# Side-chain replacements in a minibinder against a DUF4280 protein

The target was a DUF4280 domain-containing protein from Eubacteriales. Its binding site consisted mostly of loops, together with short stretches of strand, and offered a largely nonpolar surface interspersed with lysines and other polar groups. An 87-residue minibinder lay across this site with two of its helices.

Target sequence: MIFKVKEGAKLSCTLGSCQTCLQVPVSHGAVLQGKNEATIADNKAGVNIMPFGTCARVSPPVPCTPVLMMKWLMGNSTNKIRGEMALLNCSILPCLNGGIIKVEKSGQKED

Starting binder sequence: SKIALLRRYRKEDLKRNKVMNDDLVAQGEEMSDQSNEEHMQMVFEAFQIIANAAGSPAAHAVAQQEKREYRRENRAIRRDARRRLHQ

Predicted structure:
Amino acid sequence: MIFKVKEGAKLSCTLGSCQTCLQVPVSHGAVLQGKNEATIADNKAGVNIMPFGTCARVSPPVPCTPVLMMKWLMGNSTNKIRGEMALLNCSILPCLNGGIIKVEKSGQKED
Amino acid sequence: SKIALLRRYRKEDLKRNKVMNDDLVAQGEEMSDQSNEEHMQMVFEAFQIIANAAGSPAAHAVAQQEKREYRRENRAIRRDARRRLHQ
Repeated sequence: MIFKVKEGAKLSCTLGSCQTCLQVPVSHGAVLQGKNEATIADNKAGVNIMPFGTCARVSPPVPCTPVLMMKWLMGNSTNKIRGEMALLNCSILPCLNGGIIKVEKSGQKED
Repeated sequence: SKIALLRRYRKEDLKRNKVMNDDLVAQGEEMSDQSNEEHMQMVFEAFQIIANAAGSPAAHAVAQQEKREYRRENRAIRRDARRRLHQ
């Protein structure tokens, strides 16, 4: 089932050792179940997206240092918040170190 | 490698594109041509960013190949959705 994503959503990386929670520290003007809604522009390492522990791009794994240079894909093209598509639980974000960041839980109670 | 990332990314995006189209069909709807084109251009921009980071002619050639394959697969997904919608 497809859900809009909000702050506190659980994220994973295909090369990561642990999940992290999506951060949306400044509201885009939309709140869902008491938390800021996310958009495809919430793609900033150290602001929105925290390191996923280690990165298995090499062996032995090294610390995760996300390199994020593009917006999330598979956003909601018919639901924009201040001109940015709303983020969905089906959205993905490639990391230039070789991993793909995914949404595991949208942060909504129903998910 | 950046080339491997391009290929995994295409595969993952198309898988999720199929899921989104299936959800719309279940509701009796289809993704508009405008929404599909907007999404595809964002995917192609991402391919270009990855190829640029690799910085080689081989990576750019792969990016062009992946764009062509994406268009082919995306068209197949859309044809299937339209067919199911009109059953």

All structures and outcomes described here were computed rather than measured, with the effect of each replacement inferred from a predicted interface. Each mutant was made from the best design so far, called the baseline, and compared with it.

## Helix 2 at the target's K80

The first mutant carried E38D. In the starting design, the binder's E38 formed a salt bridge with the target's K80 and rested against its M85. With E38D, the binder was predicted to rank below the baseline. No reliable bound arrangement emerged, so the new contacts were unknown. Aspartate keeps the negative charge but is one methylene shorter, and it probably reached the lysine less easily.

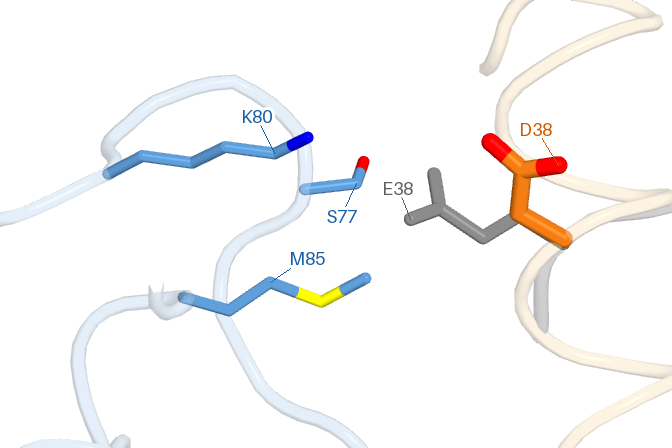
The binder's E38D is shown near the target's S77, K80 and M85, with the old side chain in gray, the new one in orange and target residues in blue. These views use one predicted model apiece and draw its polar contacts as dashes; a bond that most other predictions lack is treated as absent in the text.

E38L exchanged the same glutamate, the partner of the target's K80 and M85, for a nonpolar side chain. Relative to the baseline, the predicted binding outcome was a large loss. Again the binder could not be placed with confidence. Leucine might suit a neighboring methionine, but it cannot pair with a lysine. The milder result with aspartate suggested that the acidic group mattered most, and its reach as well.

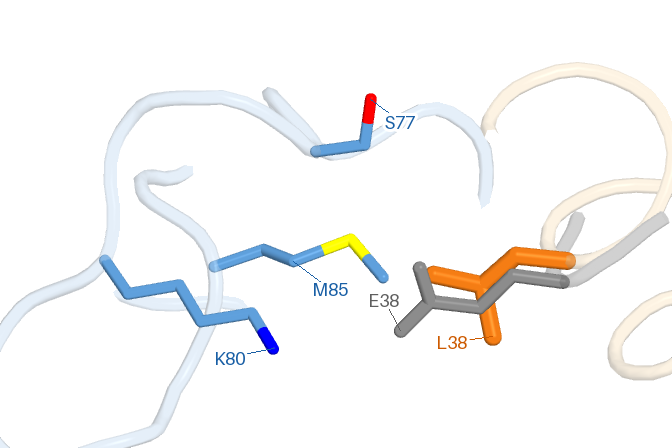
E38L on the binder is shown with the target's S77, K80 and M85.

## The nonpolar surface around the target's L96 and M70

On helix 1, L5F enlarged a binder leucine that lay against the target's L96 and G98. In this mutant, predicted binding was roughly preserved, and the baseline stayed unchanged. The phenylalanine kept both contacts and extended to the target's P94 and C95, while the binder's A46 lost its packing with the target's M70. The site apparently had room for a ring, although the wider contact brought no clear advantage.

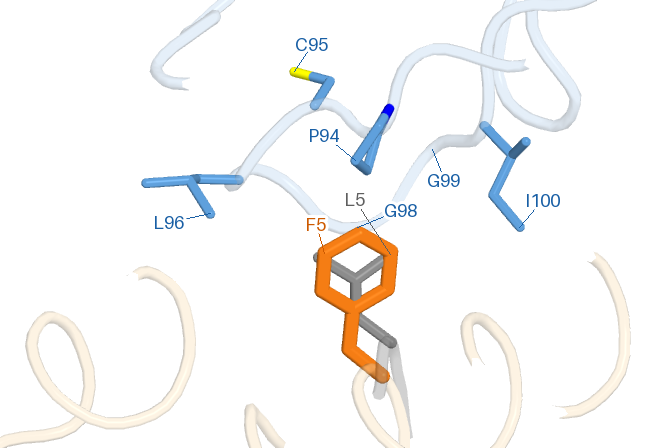
L5F on the binder is shown with the target's P94, C95, L96, G98, G99 and I100.

L5E put a charged group where the leucine had met the target's L96 and G98. After this replacement, the modelled interface was much less stable than that of the baseline. The prediction gave no dependable pose. A likely cause was the cost of stripping water from a carboxylate beside a nonpolar patch that offered no compensating charge.

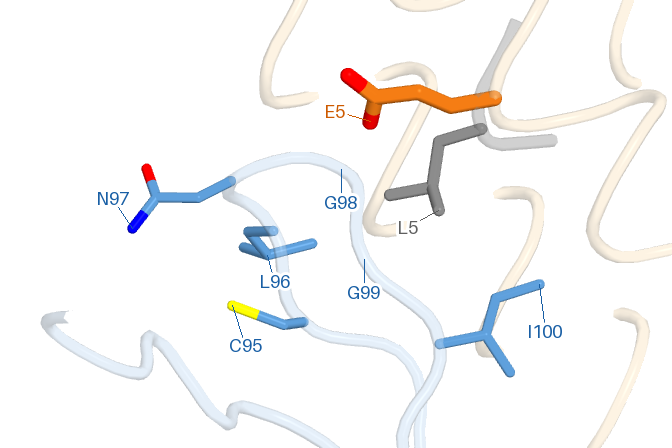
L5E on the binder is shown beside the target's segment from C95 to I100.

On helix 2, A46Y replaced a small binder residue in contact with the target's M70 with a large aromatic one. Once the binder acquired A46Y, the complex was expected to be less stable than the baseline. Its geometry was too uncertain for contacts to be assigned. Alanine lets a helix approach a surface closely, and tyrosine may have been too bulky for the gap.

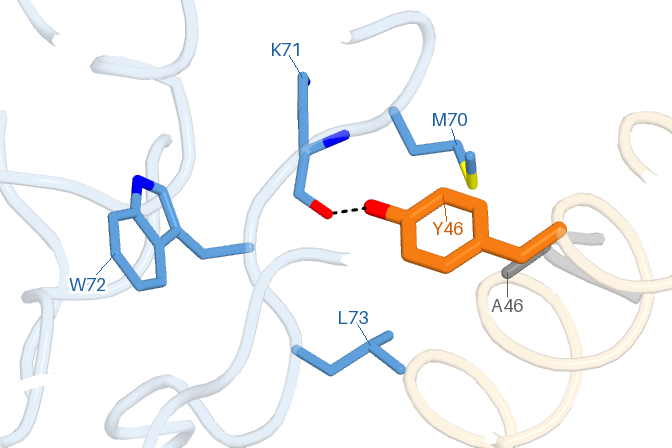
A46Y on the binder is shown with the target's M70, K71, W72 and L73.

L5I exchanged the binder leucine beside the target's L96 and G98 for its isomer. With L5I, the design was predicted to be a weaker binder than the baseline, and no trustworthy pose was obtained. Since phenylalanine had been tolerated, shape seemed to matter in addition to nonpolar character. Isoleucine branches at the beta carbon, next to the backbone, whereas leucine and phenylalanine both branch farther out.

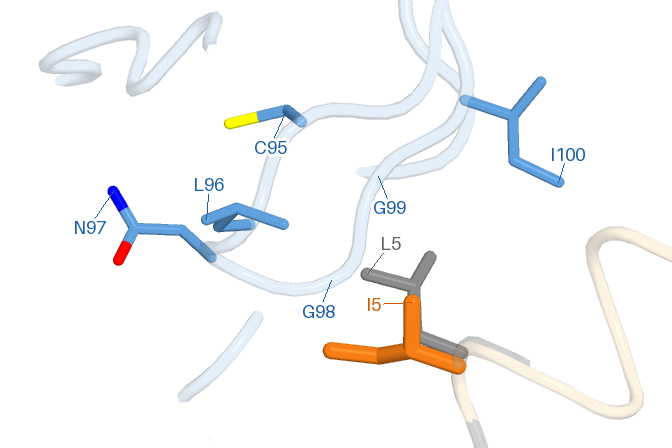
L5I on the binder is shown beside the target's segment from C95 to I100.

K2L altered a lysine near the binder's amino terminus that only grazed the target's L96. Against the baseline, the computed outcome was a large gain in binding. The new leucine packed against L96, while the binder's R16 and A46 lost their packing with the target's K102 and M70, respectively. Pairing two leucines probably sheltered nonpolar surface that the flexible, charged lysine had left exposed. K2L was carried forward, and this mutant became the baseline.

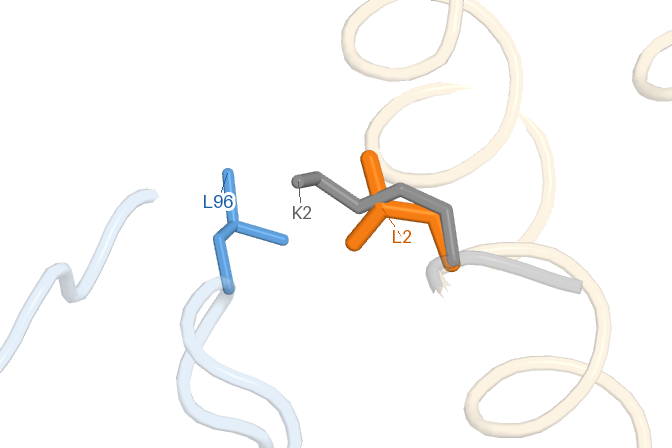
K2L on the binder is shown with the target's L96.

## Helix 2 along the target's loop from M70 to S77

S35A removed the hydroxyl through which the binder's S35 made a hydrogen bond to the target's S77. In this mutant, predicted binding was greatly diminished relative to the K2L baseline. The alanine hardly reached S77, and on helix 1 the binder's R16 traded its packing against the target's M74 for packing against K102. Alanine generally favors helices, so the missing hydrogen bond was a likelier cause than any weakening of the helix.

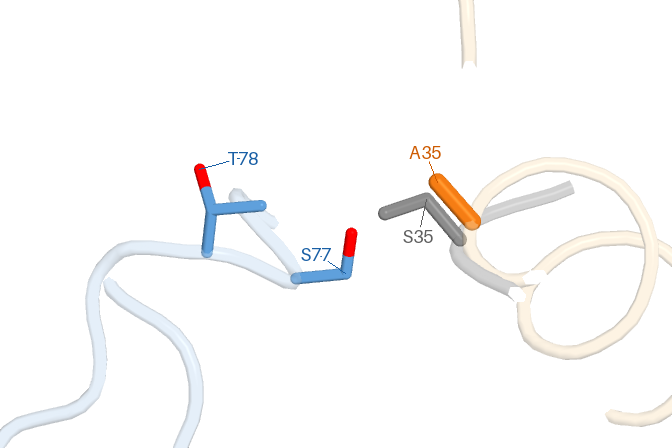
S35A on the binder is shown with the target's S77 and T78.

A46L enlarged the binder's alanine, which in this baseline made only glancing contact with the target's M70 and L73. The interface after A46L was predicted to be much less stable, and the binder's position was left unresolved. Both tyrosine and leucine had now fared worse than alanine, which pointed to a shortage of space. Light contact did not necessarily mean that there was a cavity to fill.

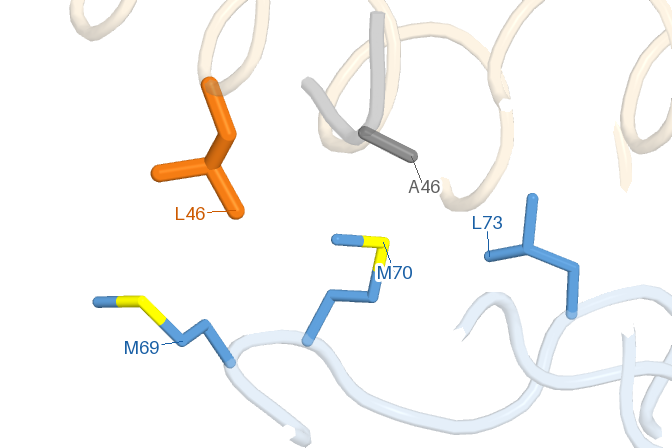
The binder's A46L mutant is laid onto the earlier design's pose, with the target's M69, M70 and L73.

## Backbone contacts at the target's C90 and G98

R16G removed an entire side chain from helix 1. The binder's R16 had lain against the target's M74 and I92 and donated a hydrogen bond to the backbone of C90, although it also sat near the like charge of K102. With glycine in its place, the complex was expected to be far less stable than the baseline. No reliable pose was found. Any relief of repulsion was probably outweighed by the loss of the arginine's contacts, and glycine may also have loosened the helix.

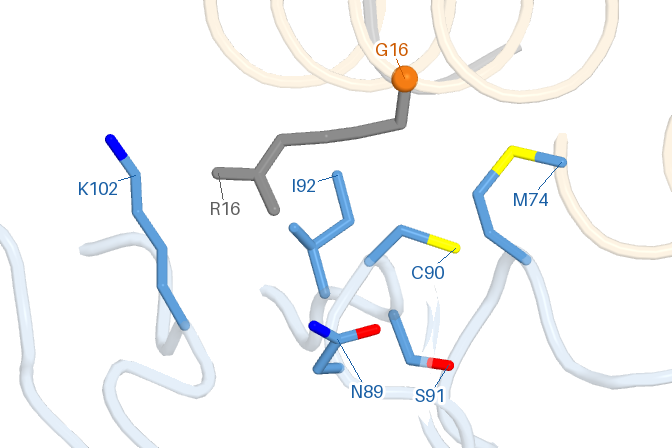
The binder's R16G mutant is laid onto the earlier design's pose, with the target's M74, N89, C90, S91, I92 and K102.

R16F put an uncharged ring where the same arginine had met the target's M74, I92 and C90. With R16F, the binder was predicted to rank far below the baseline. The phenylalanine touched M74 and C90 but lacked both the hydrogen bond and the contact with I92, and the binder's E38 no longer packed against the target's M85. Bulk alone thus seemed a poor substitute for a long side chain ending in hydrogen-bond donors.

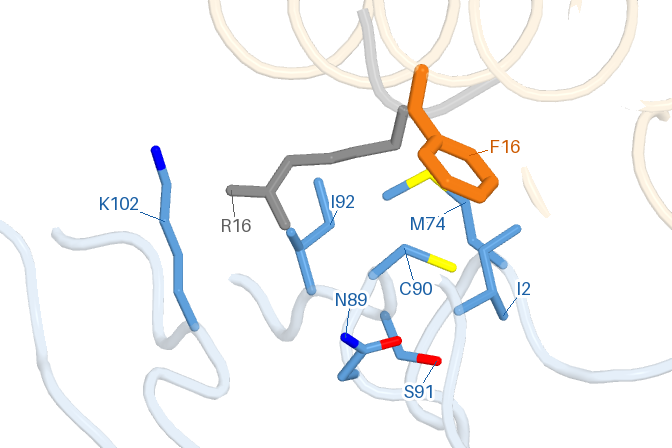
R16F on the binder is shown with target residues including M74, C90, I92 and K102.

R8H replaced another binder arginine, which donated a hydrogen bond to the backbone of the target's G98. Compared with the baseline, the predicted result was a large loss of binding. The histidine settled against the target's I100 without making that bond, and the binder's H39 gained contact with the target's L73. Histidine was probably too short to reach the backbone carbonyl, and the added packing apparently did not compensate.

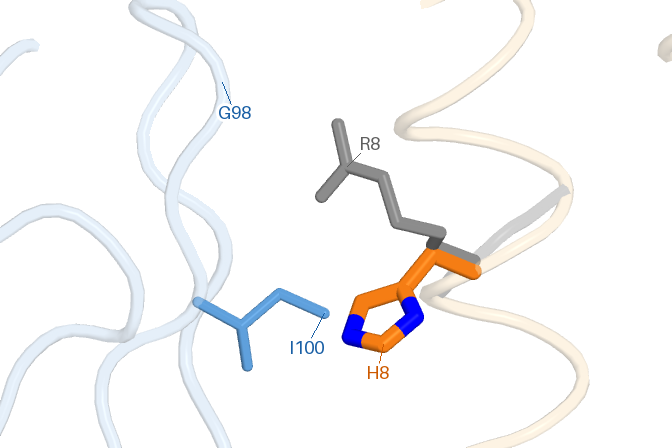
R8H on the binder is shown with the target's G98 and I100.

## Salt bridges to the target's K80 and K102

E38L was next made in the K2L baseline, where the binder's glutamate still paired with the target's K80 and touched M85. The mutant's predicted binding was sharply reduced, and its placement was again uncertain. The agreement with the earlier E38L mutant suggested that added packing on helix 1 could not stand in for the salt bridge on helix 2.

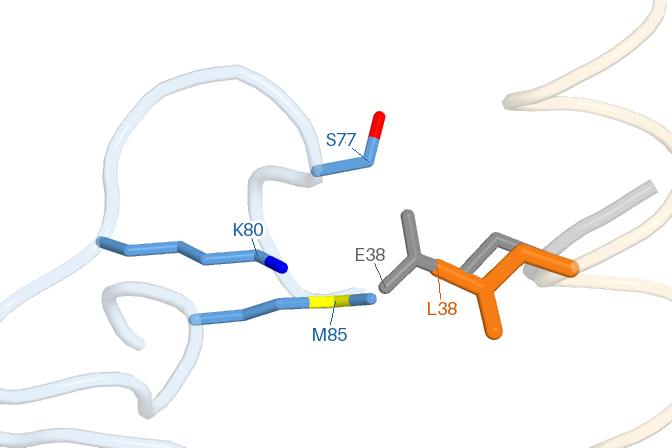
E38L on the binder is shown near the target's S77, K80 and M85.

E12D shortened a binder glutamate that formed a salt bridge with the target's K102 and lay against I100. After E12D, the computed interface was much less stable than that of the baseline. There was no dependable structure to inspect. As at binder position 38, charge alone appeared insufficient, and the extra methylene of glutamate probably supplied both reach and packing.

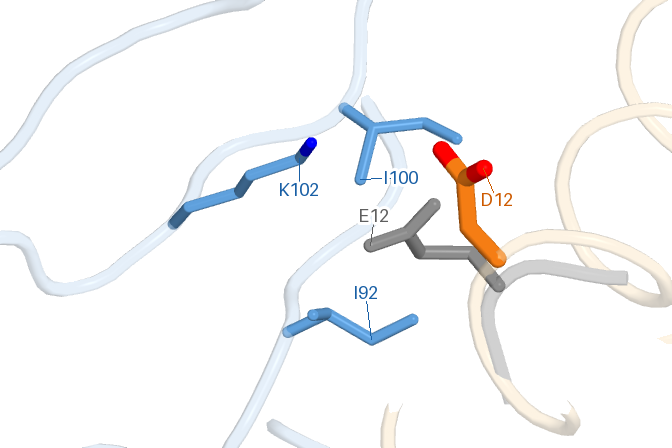
E12D on the binder is shown with the target's I92, I100 and K102.

## Helix 1 beside the target's M74, I92 and I2

D13A replaced a binder aspartate that lightly brushed the target's L73, M74 and I92. Once the binder acquired D13A, the complex was predicted to be more stable than the baseline. The alanine itself made only faint contact with M74 and I92, but its neighbors gained packing: the binder's R16 and M20 against the target's C90, and its N17 against the target's M74. Removing a charge beside nonpolar residues may have let the helix seat better, helped by the helical preference of alanine. D13A was carried forward with K2L in the new baseline.

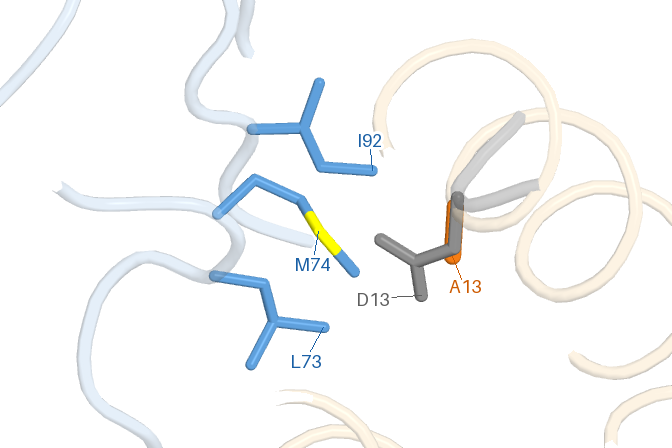
D13A on the binder is shown with the target's L73, M74 and I92.

V19M lengthened a binder side chain that rested on the target's I2. With V19M, the binder was predicted to rank about level with the baseline, and the replacement was not kept. The methionine only skimmed the target's I2 and C90. Because looser contact made little difference, this position probably contributed little to the interface.

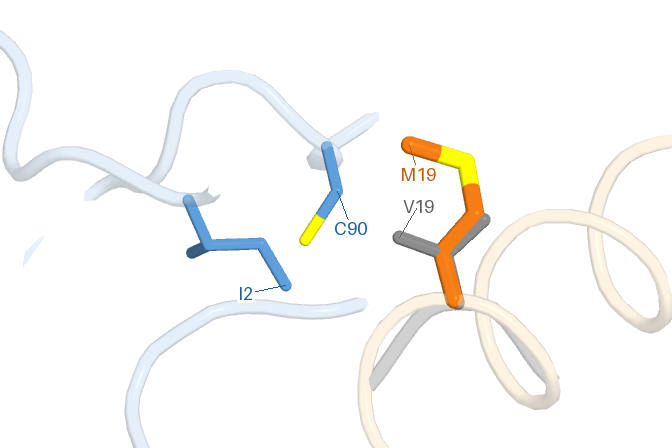
V19M on the binder is shown with the target's I2 and C90.

## The interface as a whole

The best design combined K2L and D13A. It ranked far above the starting design in predicted binding, and its interface was modelled with confidence.

Final binder sequence: SLIALLRRYRKEALKRNKVMNDDLVAQGEEMSDQSNEEHMQMVFEAFQIIANAAGSPAAHAVAQQEKREYRRENRAIRRDARRRLHQ

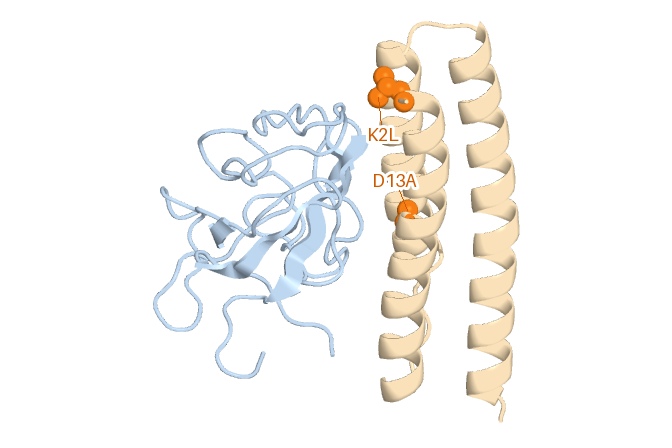
The whole final complex is shown with the target in pale blue, the binder in pale orange and the side chains changed by K2L and D13A as orange spheres.

On the binder's helix 1, the predictions favored leucine at position 2 against the target's L96, leucine or phenylalanine at position 5, and a small, uncharged alanine at position 13. They also favored long charged side chains: arginine at position 8 for the backbone of the target's G98, glutamate at position 12 for its K102, and arginine at position 16 among its M74, C90 and I92. Position 19 accepted either valine or methionine.

On helix 2, they favored serine at position 35 for the target's S77, glutamate at position 38 for its K80, and alanine at position 46 beside its M70. The binder's Y9 and M42 also packed against the nonpolar surface around the target's L73, but their importance was not tested.

The changes to avoid, according to the predictions, were shortening either bridging glutamate, making position 38 nonpolar, giving up the serine hydroxyl or either of those arginines, adding bulk at position 46, introducing beta branching at position 5, and placing charge beside nonpolar target surface at positions 2, 5 and 13.